Side-chain replacements in a minibinder against a DUF488 family protein

The target, a DUF488 family protein from Bacillota: MNSTNGSNAVVITGSVSSIRSIDCDEIWQITRGGPDVGDAARVFAFAPSPALFQEYRNHWRQKDPEEWWGLYVRQFREELHSQEVEIAVEKLHARVESGRTIALVCFCKDSQYCHRSLVAEFLKDRGFIVEEHQSPRPIDSGIAQVTMFV

The starting minibinder, 91 residues long: NENIYDLTKSEVLDMLEFFEDKIKYDDDKLAKKYGRAHIKSLKKALKESKSDNDYIDEYDYELLDELEYAYDFFEDNFKEYLEEWFERKRQ

In silico complex, binder last:
Amino acid sequence: MNSTNGSNAVVITGSVSSIRSIDCDEIWQITRGGPDVGDAARVFAFAPSPALFQEYRNHWRQKDPEEWWGLYVRQFREELHSQEVEIAVEKLHARVESGRTIALVCFCKDSQYCHRSLVAEFLKDRGFIVEEHQSPRPIDSGIAQVTMFV
Amino acid sequence: NENIYDLTKSEVLDMLEFFEDKIKYDDDKLAKKYGRAHIKSLKKALKESKSDNDYIDEYDYELLDELEYAYDFFEDNFKEYLEEWFERKRQ
Repeated sequence: MNSTNGSNAVVITGSVSSIRSIDCDEIWQITRGGPDVGDAARVFAFAPSPALFQEYRNHWRQKDPEEWWGLYVRQFREELHSQEVEIAVEKLHARVESGRTIALVCFCKDSQYCHRSLVAEFLKDRGFIVEEHQSPRPIDSGIAQVTMFV
Repeated sequence: NENIYDLTKSEVLDMLEFFEDKIKYDDDKLAKKYGRAHIKSLKKALKESKSDNDYIDEYDYELLDELEYAYDFFEDNFKEYLEEWFERKRQ
């Protein structure tokens, strides 16, 4: 296999809910919980540990993210220092080098307070080109100003 | 007008059966597969709920998670079906 002047790896991060608009060859689901979605590979190496997931689910998700995100970031970044992650990165690299576009997906709609943004930063530091998927806005059905929280 | 957190377990099940019927003719095979996975997972969570009544307990985090995951998916991918169901429920 000859090594030519290289393109950097191309990886997409996004939400499972945007699956119709993500153009990729493989989907890697990086979640601890939720349904197994179709043919996606479940990649726990890029998911929060069970302990971190439990802390978020039971104590933090009802609070303003500004109250807990810093703690989450610190812990999750520590979790990325594992052999399991190293192996997953090697597999990801091999796929991208073979010309495949890989999407890493989780359930959060917004990446701002989501572990997939931390994975994206980590992979960029490792030389991957990583872009967060920009989904089209849903077609407005004429229902405006409806708050879904009440 | 649409608030999924006010739905009873019976209403959520009805909504899921409606979605199953609607999505089977959609031409996006991947979206259908993901939609069915969400439906199956939420139905399982409904069955495993320990509540004695049809009320969804606000502290049933596993059921609420599955409800939110499925709702977000259908809102983004099958919004017309979701809106149709809520319209029928109001009548």

The site combines a nonpolar patch, around target Val16, Ile19, Pro35, Val37 and Phe107, with the positive charges of target Arg20, Arg57, Arg61 and Lys109. The binder's second and third helices cover the patch, while acidic side chains on the third helix and a loop meet the charges. All structures and binding outcomes here are computational estimates, and none has been measured. Each mutant is built on the best design so far, called the reference, and compared with it.

The binder bearing valine in place of Leu30, phenylalanine in place of Tyr34 and tyrosine in place of Phe73 is predicted to perform like the starting design, which remains the reference. The shorter Val30 no longer reaches target Ile19. Both new rings lose target Val16, but Phe34 picks up target Ile27 and Gly38, and Tyr73 picks up target Ser17. These exchanges may roughly cancel.

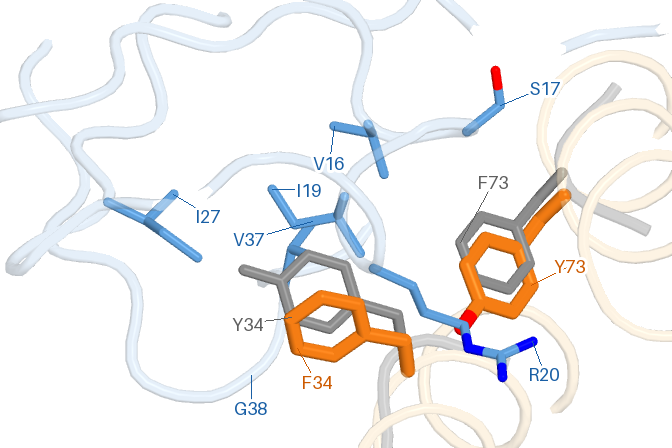
Phenylalanine in place of Tyr34 and tyrosine in place of Phe73, with old side chains gray, new ones orange and target residues, including Val16, Ile19 and Val37, blue. These views use one predicted model apiece and draw its polar contacts as dashes; the description keeps to bonds found in a majority of the models.

Asparagine in place of Asp72 is predicted to leave the binder better able to bind the target. This third-helix residue rests against target Lys109 before and after, so the contacts do not explain why a neutral amide does better than the acid. The mutant becomes the reference.

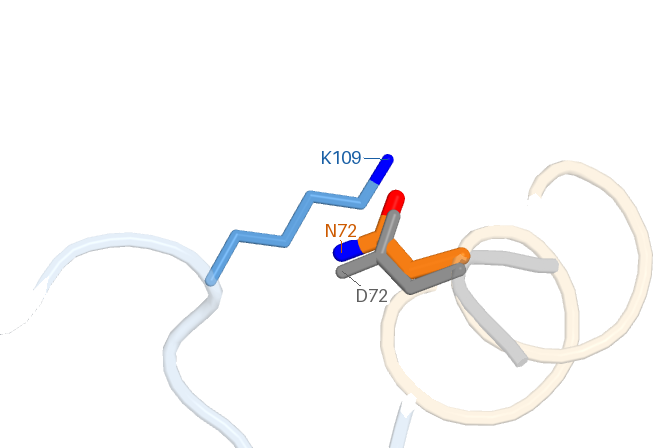
Asparagine in place of Asp72, with target Lys109.

When it comes to phenylalanine in place of Tyr34, isoleucine in place of Ser41 and leucine in place of Tyr61, modelled binding stays about where it was. Phe34 adds target Ile27 to its nonpolar partners, and Ile41 lies against target Pro35 as serine does. Leu61 keeps target Arg57 but gives up target Asn58 and Gln62. The hydroxyl of Tyr34 seems dispensable in this setting, and the reference stands.

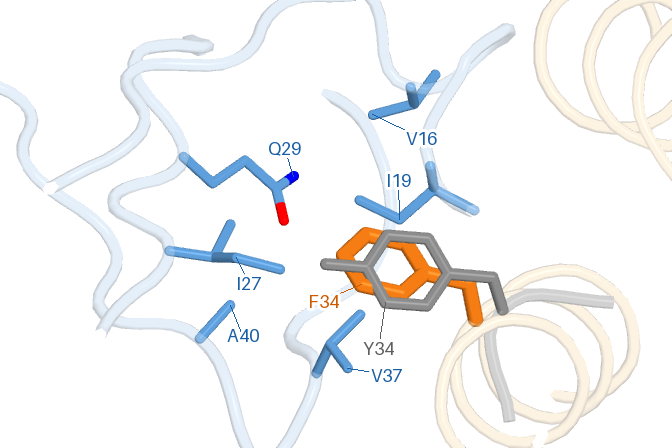
Phenylalanine in place of Tyr34, with target Val16, Ile19, Ile27 and Val37.

For proline in place of Glu62, the computed consequence is that binding holds. Either side chain only grazes target Arg57, so there is little contact to lose. Proline often disrupts helices but appears tolerated at this point in the third helix. It is not carried forward.

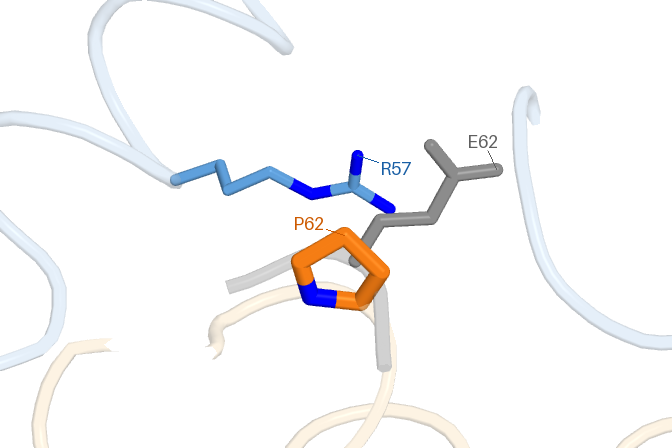
Proline in place of Glu62, with target Arg57.

With lysine in place of Asp76 and leucine in place of Asn77, binding is expected to decrease sharply. In the reference, these residues at the end of the third helix both hydrogen-bond to target Ser17, and Asp76 forms a salt bridge with target Lys109. The mutant cannot be placed reliably on the target and is dropped. Charge repulsion from the lysine and leucine's inability to make a side-chain hydrogen bond are both plausible causes.

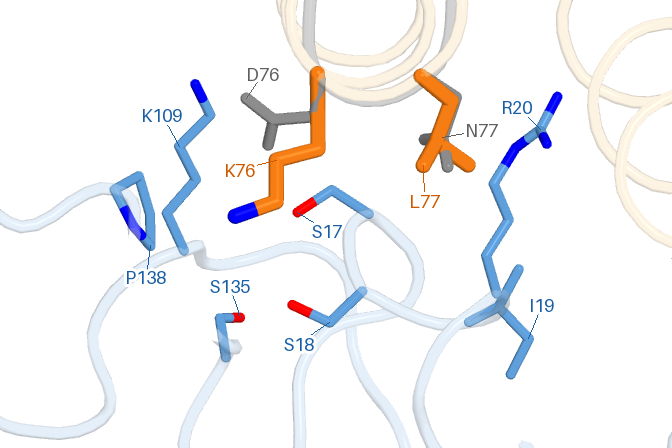
Lysine in place of Asp76 and leucine in place of Asn77, laid onto the reference pose, with target Ser17, Arg20 and Lys109.

Looking at isoleucine in place of Tyr5, serine in place of Asp65 and methionine in place of Phe78, the predicted verdict is strongly unfavorable. In the reference, Tyr5 touches target Phe149, Phe78 brushes target Arg20, and Asp65 forms salt bridges with target Arg57 and Arg61. Losing those bridges is a likely cost, though the replacements come together and yield no trustworthy binding geometry. None is kept.

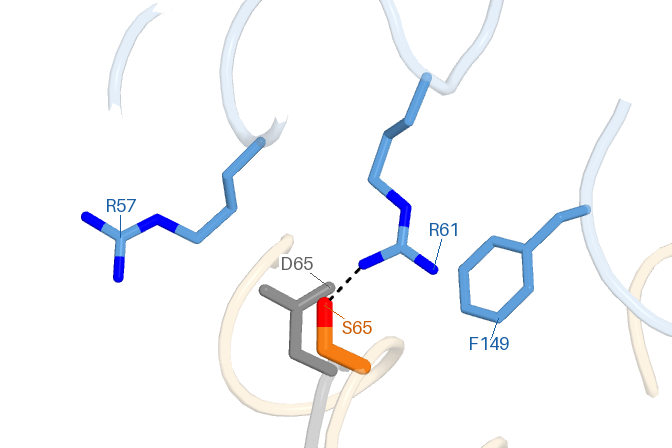
Serine in place of Asp65, with target Arg57, Arg61 and Phe149.

The binder bearing aspartate in place of Glu68 performs like the reference in the predictions. The shorter acid loses the salt bridge to target Arg61 and only skims target Met148, while binder Tyr61 gains contact with that arginine. The bridge may be minor, or the new contact may compensate. Glu68 stays.

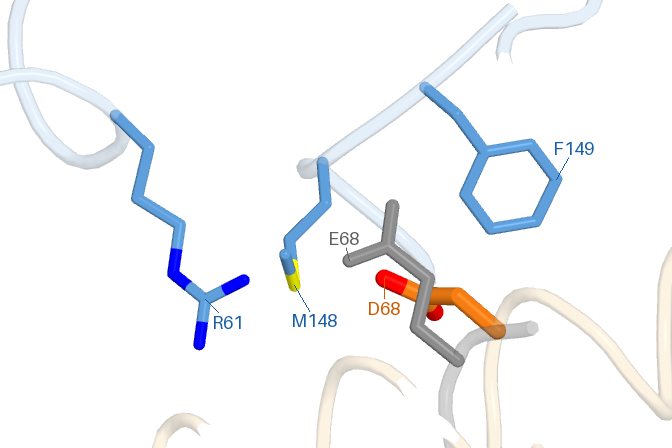
Aspartate in place of Glu68, with target Arg61, Met148 and Phe149.

Isoleucine in place of Ala31, glutamate in place of Asp52 and glutamate in place of Asp76 are expected to leave the binder better able to bind. Ile31 offers more nonpolar surface to target Arg20, which alanine also touches, and loop position 52 stays clear of the target. Glu76 still lies against target Ser17 but loses the hydrogen bond to it and the salt bridge to target Lys109. The contacts give no clear account of the gain. All three replacements enter the reference.

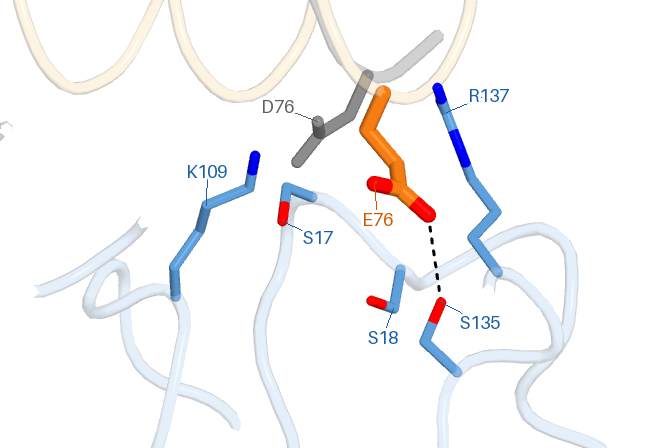
Glutamate in place of Asp76, with target Ser17, Ser18 and Lys109.

When it comes to arginine in place of Tyr34, predicted binding gets much worse. The tyrosine ring extends from the second helix onto target Val16, Ile19 and Val37, whereas the mutant finds no dependable placement. A flexible, charged side chain is probably a poor match for this hydrophobic surface. Tyr34 stays.

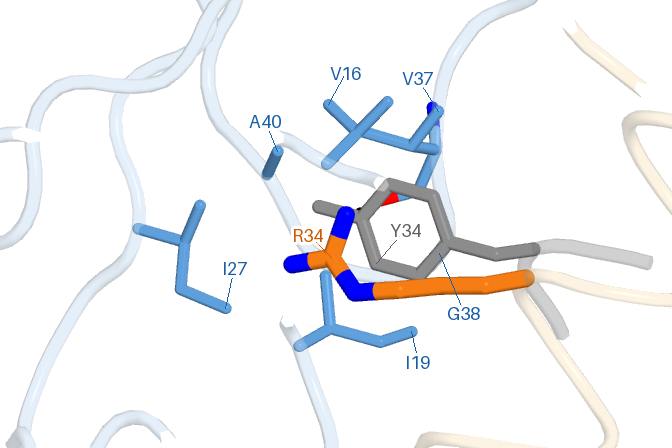
Arginine in place of Tyr34, with target Val16, Ile19 and Val37.

For phenylalanine in place of Ala37, the computed consequence is that binding worsens greatly. Alanine's methyl group sits against target Val37, and with the ring there the modelled complex becomes uncertain. The second helix may pass too close to the target to accommodate such bulk. The reference is unchanged.

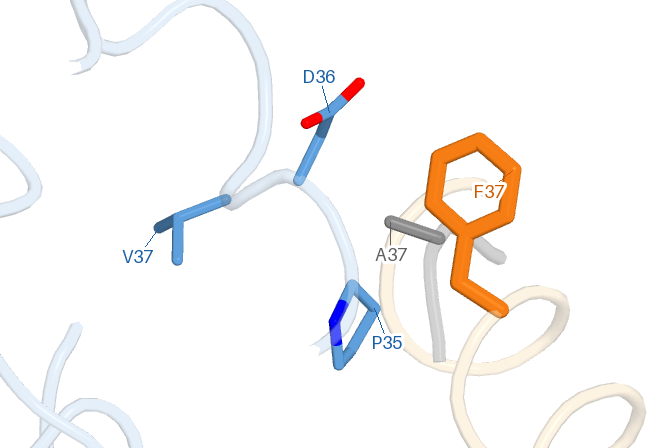
Phenylalanine in place of Ala37, with target Pro35, Asp36 and Val37.

With lysine in place of Glu66, methionine in place of Tyr69 and histidine in place of Phe73, binding is expected to fall far below the reference. Before the change, Glu66 touches target Gly34, Tyr69 covers target Gly34 and Phe107, and Phe73 meets target Val16. No convincing arrangement emerges afterward, and the mutant is set aside. Poorer aromatic packing or added positive charge near a basic site could each contribute.

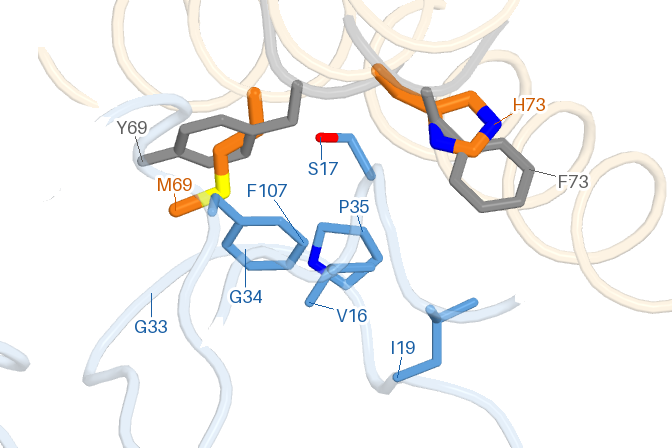
Methionine in place of Tyr69 and histidine in place of Phe73, with target Val16, Gly34 and Phe107.

Looking at alanine in place of Tyr61 and methionine in place of Leu64, the predicted verdict is strongly favorable. Ala61 keeps target Arg57 and releases target Asn58. Where leucine only grazes target Arg61, the backbone of Met64 hydrogen-bonds to it, and binder loop residues Glu58 and Tyr59 now reach target Gln62. Removing the bulky ring may let this region settle closer, although methionine's share cannot be separated. Despite some lost packing along the second helix, this becomes the reference.

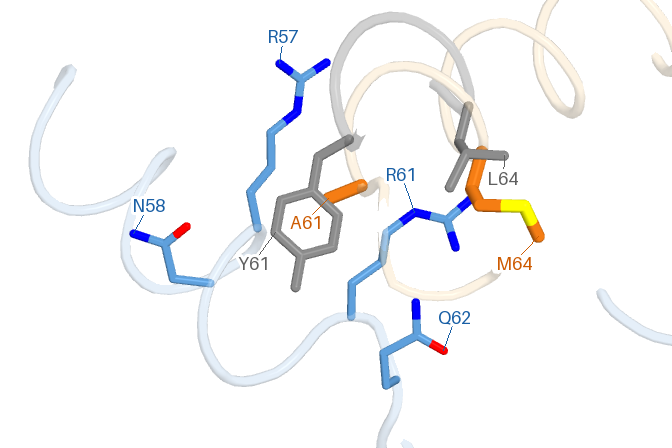
Alanine in place of Tyr61 and methionine in place of Leu64, with target Arg57, Asn58, Arg61 and Gln62.

The binder bearing arginine in place of Lys43, aspartate in place of Glu62 and asparagine in place of Glu66 is predicted to outperform the reference. Asp62 keeps the packing against target Arg57 and adds a salt bridge to it, perhaps because the shorter acid positions its charge better. Position 43 remains away from the target, and position 66 still only brushes target Gly34 and Pro35. The bridge is a plausible but unisolated cause, and all three replacements are carried forward.

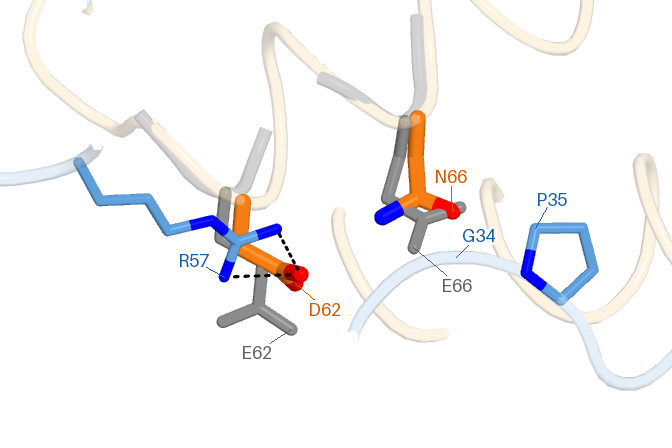
Aspartate in place of Glu62 and asparagine in place of Glu66, with target Gly34, Pro35 and Arg57.

Leucine in place of Asn1, histidine in place of Ala61 and glutamine in place of Asn72 are predicted to leave the binder much less able to bind. Contacts at positions 1 and 72 remain absent and faint, respectively. His61 touches target Asn58, as tyrosine once did, while binder Glu58 and Tyr59 lose target Gln62 and Met64 loses its hydrogen bond to target Arg61. This reversal suggests that bulk at position 61 props the region away from the target. The mutant is dropped.

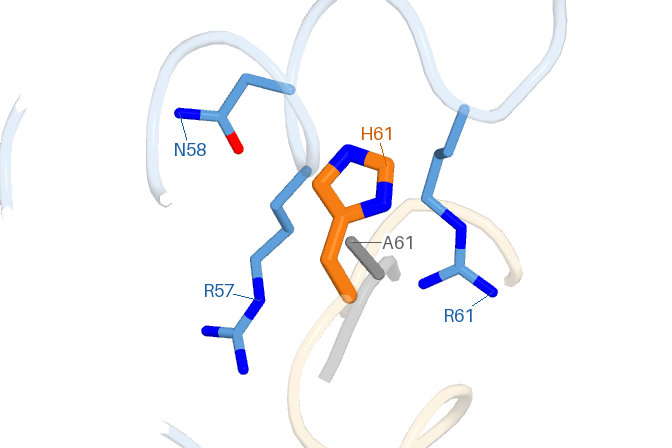
Histidine in place of Ala61, with target Arg57, Asn58 and Arg61.

When it comes to valine in place of Asp65, modelled binding gets far worse. Valine touches target Arg57 and Arg61 but cannot form aspartate's salt bridges with them, and the binder's loop also lets go of target Gln62. Because this replacement comes alone, it is good evidence that the arginine pair favors an acid here. Asp65 stays.

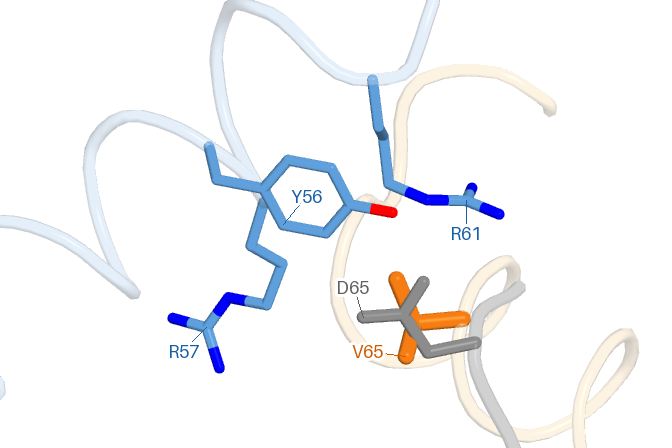
Valine in place of Asp65, with target Tyr56, Arg57 and Arg61.

For arginine in place of Glu76, tyrosine in place of Leu82 and leucine in place of Phe86, the computed consequence is much weaker binding. In the current reference, Glu76 hydrogen-bonds to target Ser18 and Ser135 and, through its backbone, to target Arg137. Arg76 keeps the serine bonds and adds one to target Ser17, but loses target Arg137, and the binder shifts. Positive charge may suit this basic neighborhood poorly, or the fourth-helix replacements, which lie off the interface, may disturb the fold. None is kept.

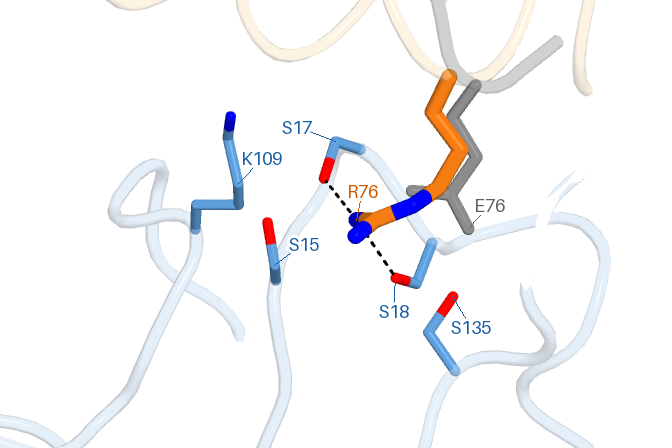
Arginine in place of Glu76, with target Ser17, Ser18, Lys109 and Ser135.

With aspartate in place of Glu68, now on the updated reference, binding is expected to stay level. This time both acids form the salt bridge to target Arg61, so side-chain length seems to matter little here. The reference keeps Glu68.

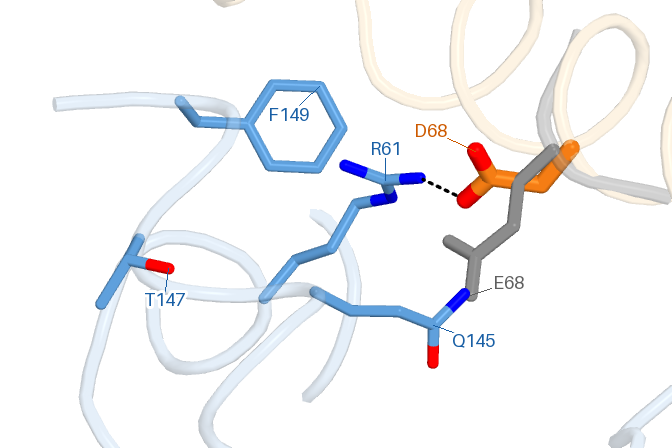
Aspartate in place of Glu68, with target Arg61, Gln145, Thr147 and Phe149.

Looking at asparagine in place of Tyr34, aspartate in place of Glu58 and asparagine in place of Tyr71, the predicted verdict is strongly unfavorable. Asn34 preserves a hydrogen bond to the backbone of target Gly38 but loses the packing against target Val16, Ile19 and Val37. Asp58 loses target Gln62, and position 71 has no lasting target contact either way. Uncovering the hydrophobic patch probably contributes, though the other replacements may too. The reference stands.

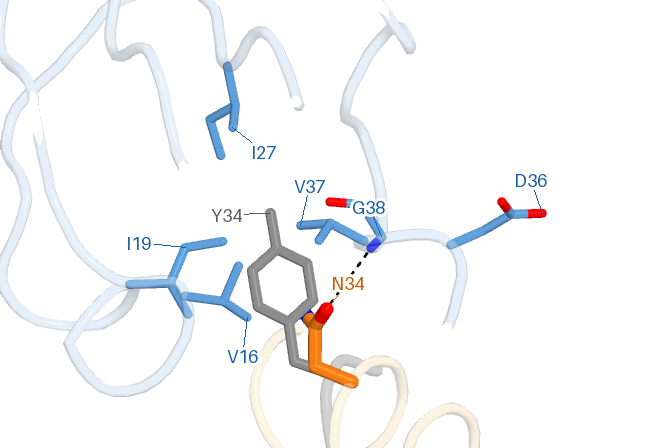
Asparagine in place of Tyr34, with target Val16, Ile19, Val37 and Gly38.

The best design overall carries Ile31, Arg43, Glu52, Ala61, Asp62, Met64, Asn66, Asn72 and Glu76. It is predicted to bind far better than the starting design, and its interface is modelled with confidence.

Its sequence: NENIYDLTKSEVLDMLEFFEDKIKYDDDKLIKKYGRAHIKSLRKALKESKSENDYIDEYDADLMDNLEYAYNFFEENFKEYLEEWFERKRQ

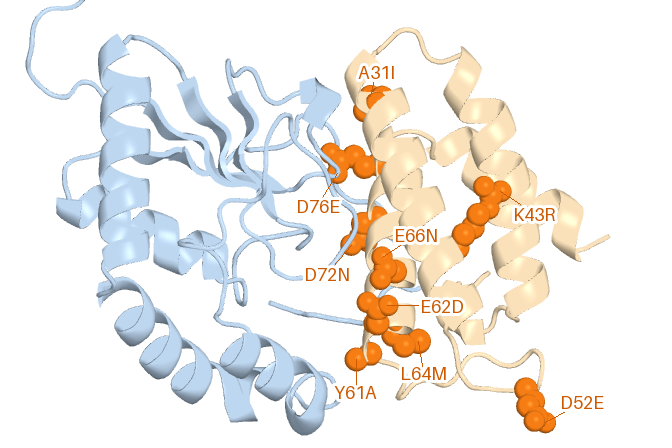
The final complex, with the target pale blue, the binder pale orange and side chains that differ from the start as orange spheres.

The predictions favor a binder that covers the target's nonpolar patch and meets its arginines with acids. The clearest preferences are an aromatic ring at binder position 34, over target Val16, Ile19 and Val37, a small side chain at position 37, and aspartate at position 65, paired with target Arg57 and Arg61. Asparagine is preferred to aspartate at position 72, and either acid serves at 68.

Less certainly, since the evidence comes from combined replacements, the predictions favor alanine at binder position 61 with methionine at 64, aspartate at 62, aromatic rings at 69 and 73, and an acid at 76 beside Asn77. They argue against charged or small polar side chains at 34, bulk at 37, loss of the acid at 65, and probably a ring at 61 or a positive charge at 76.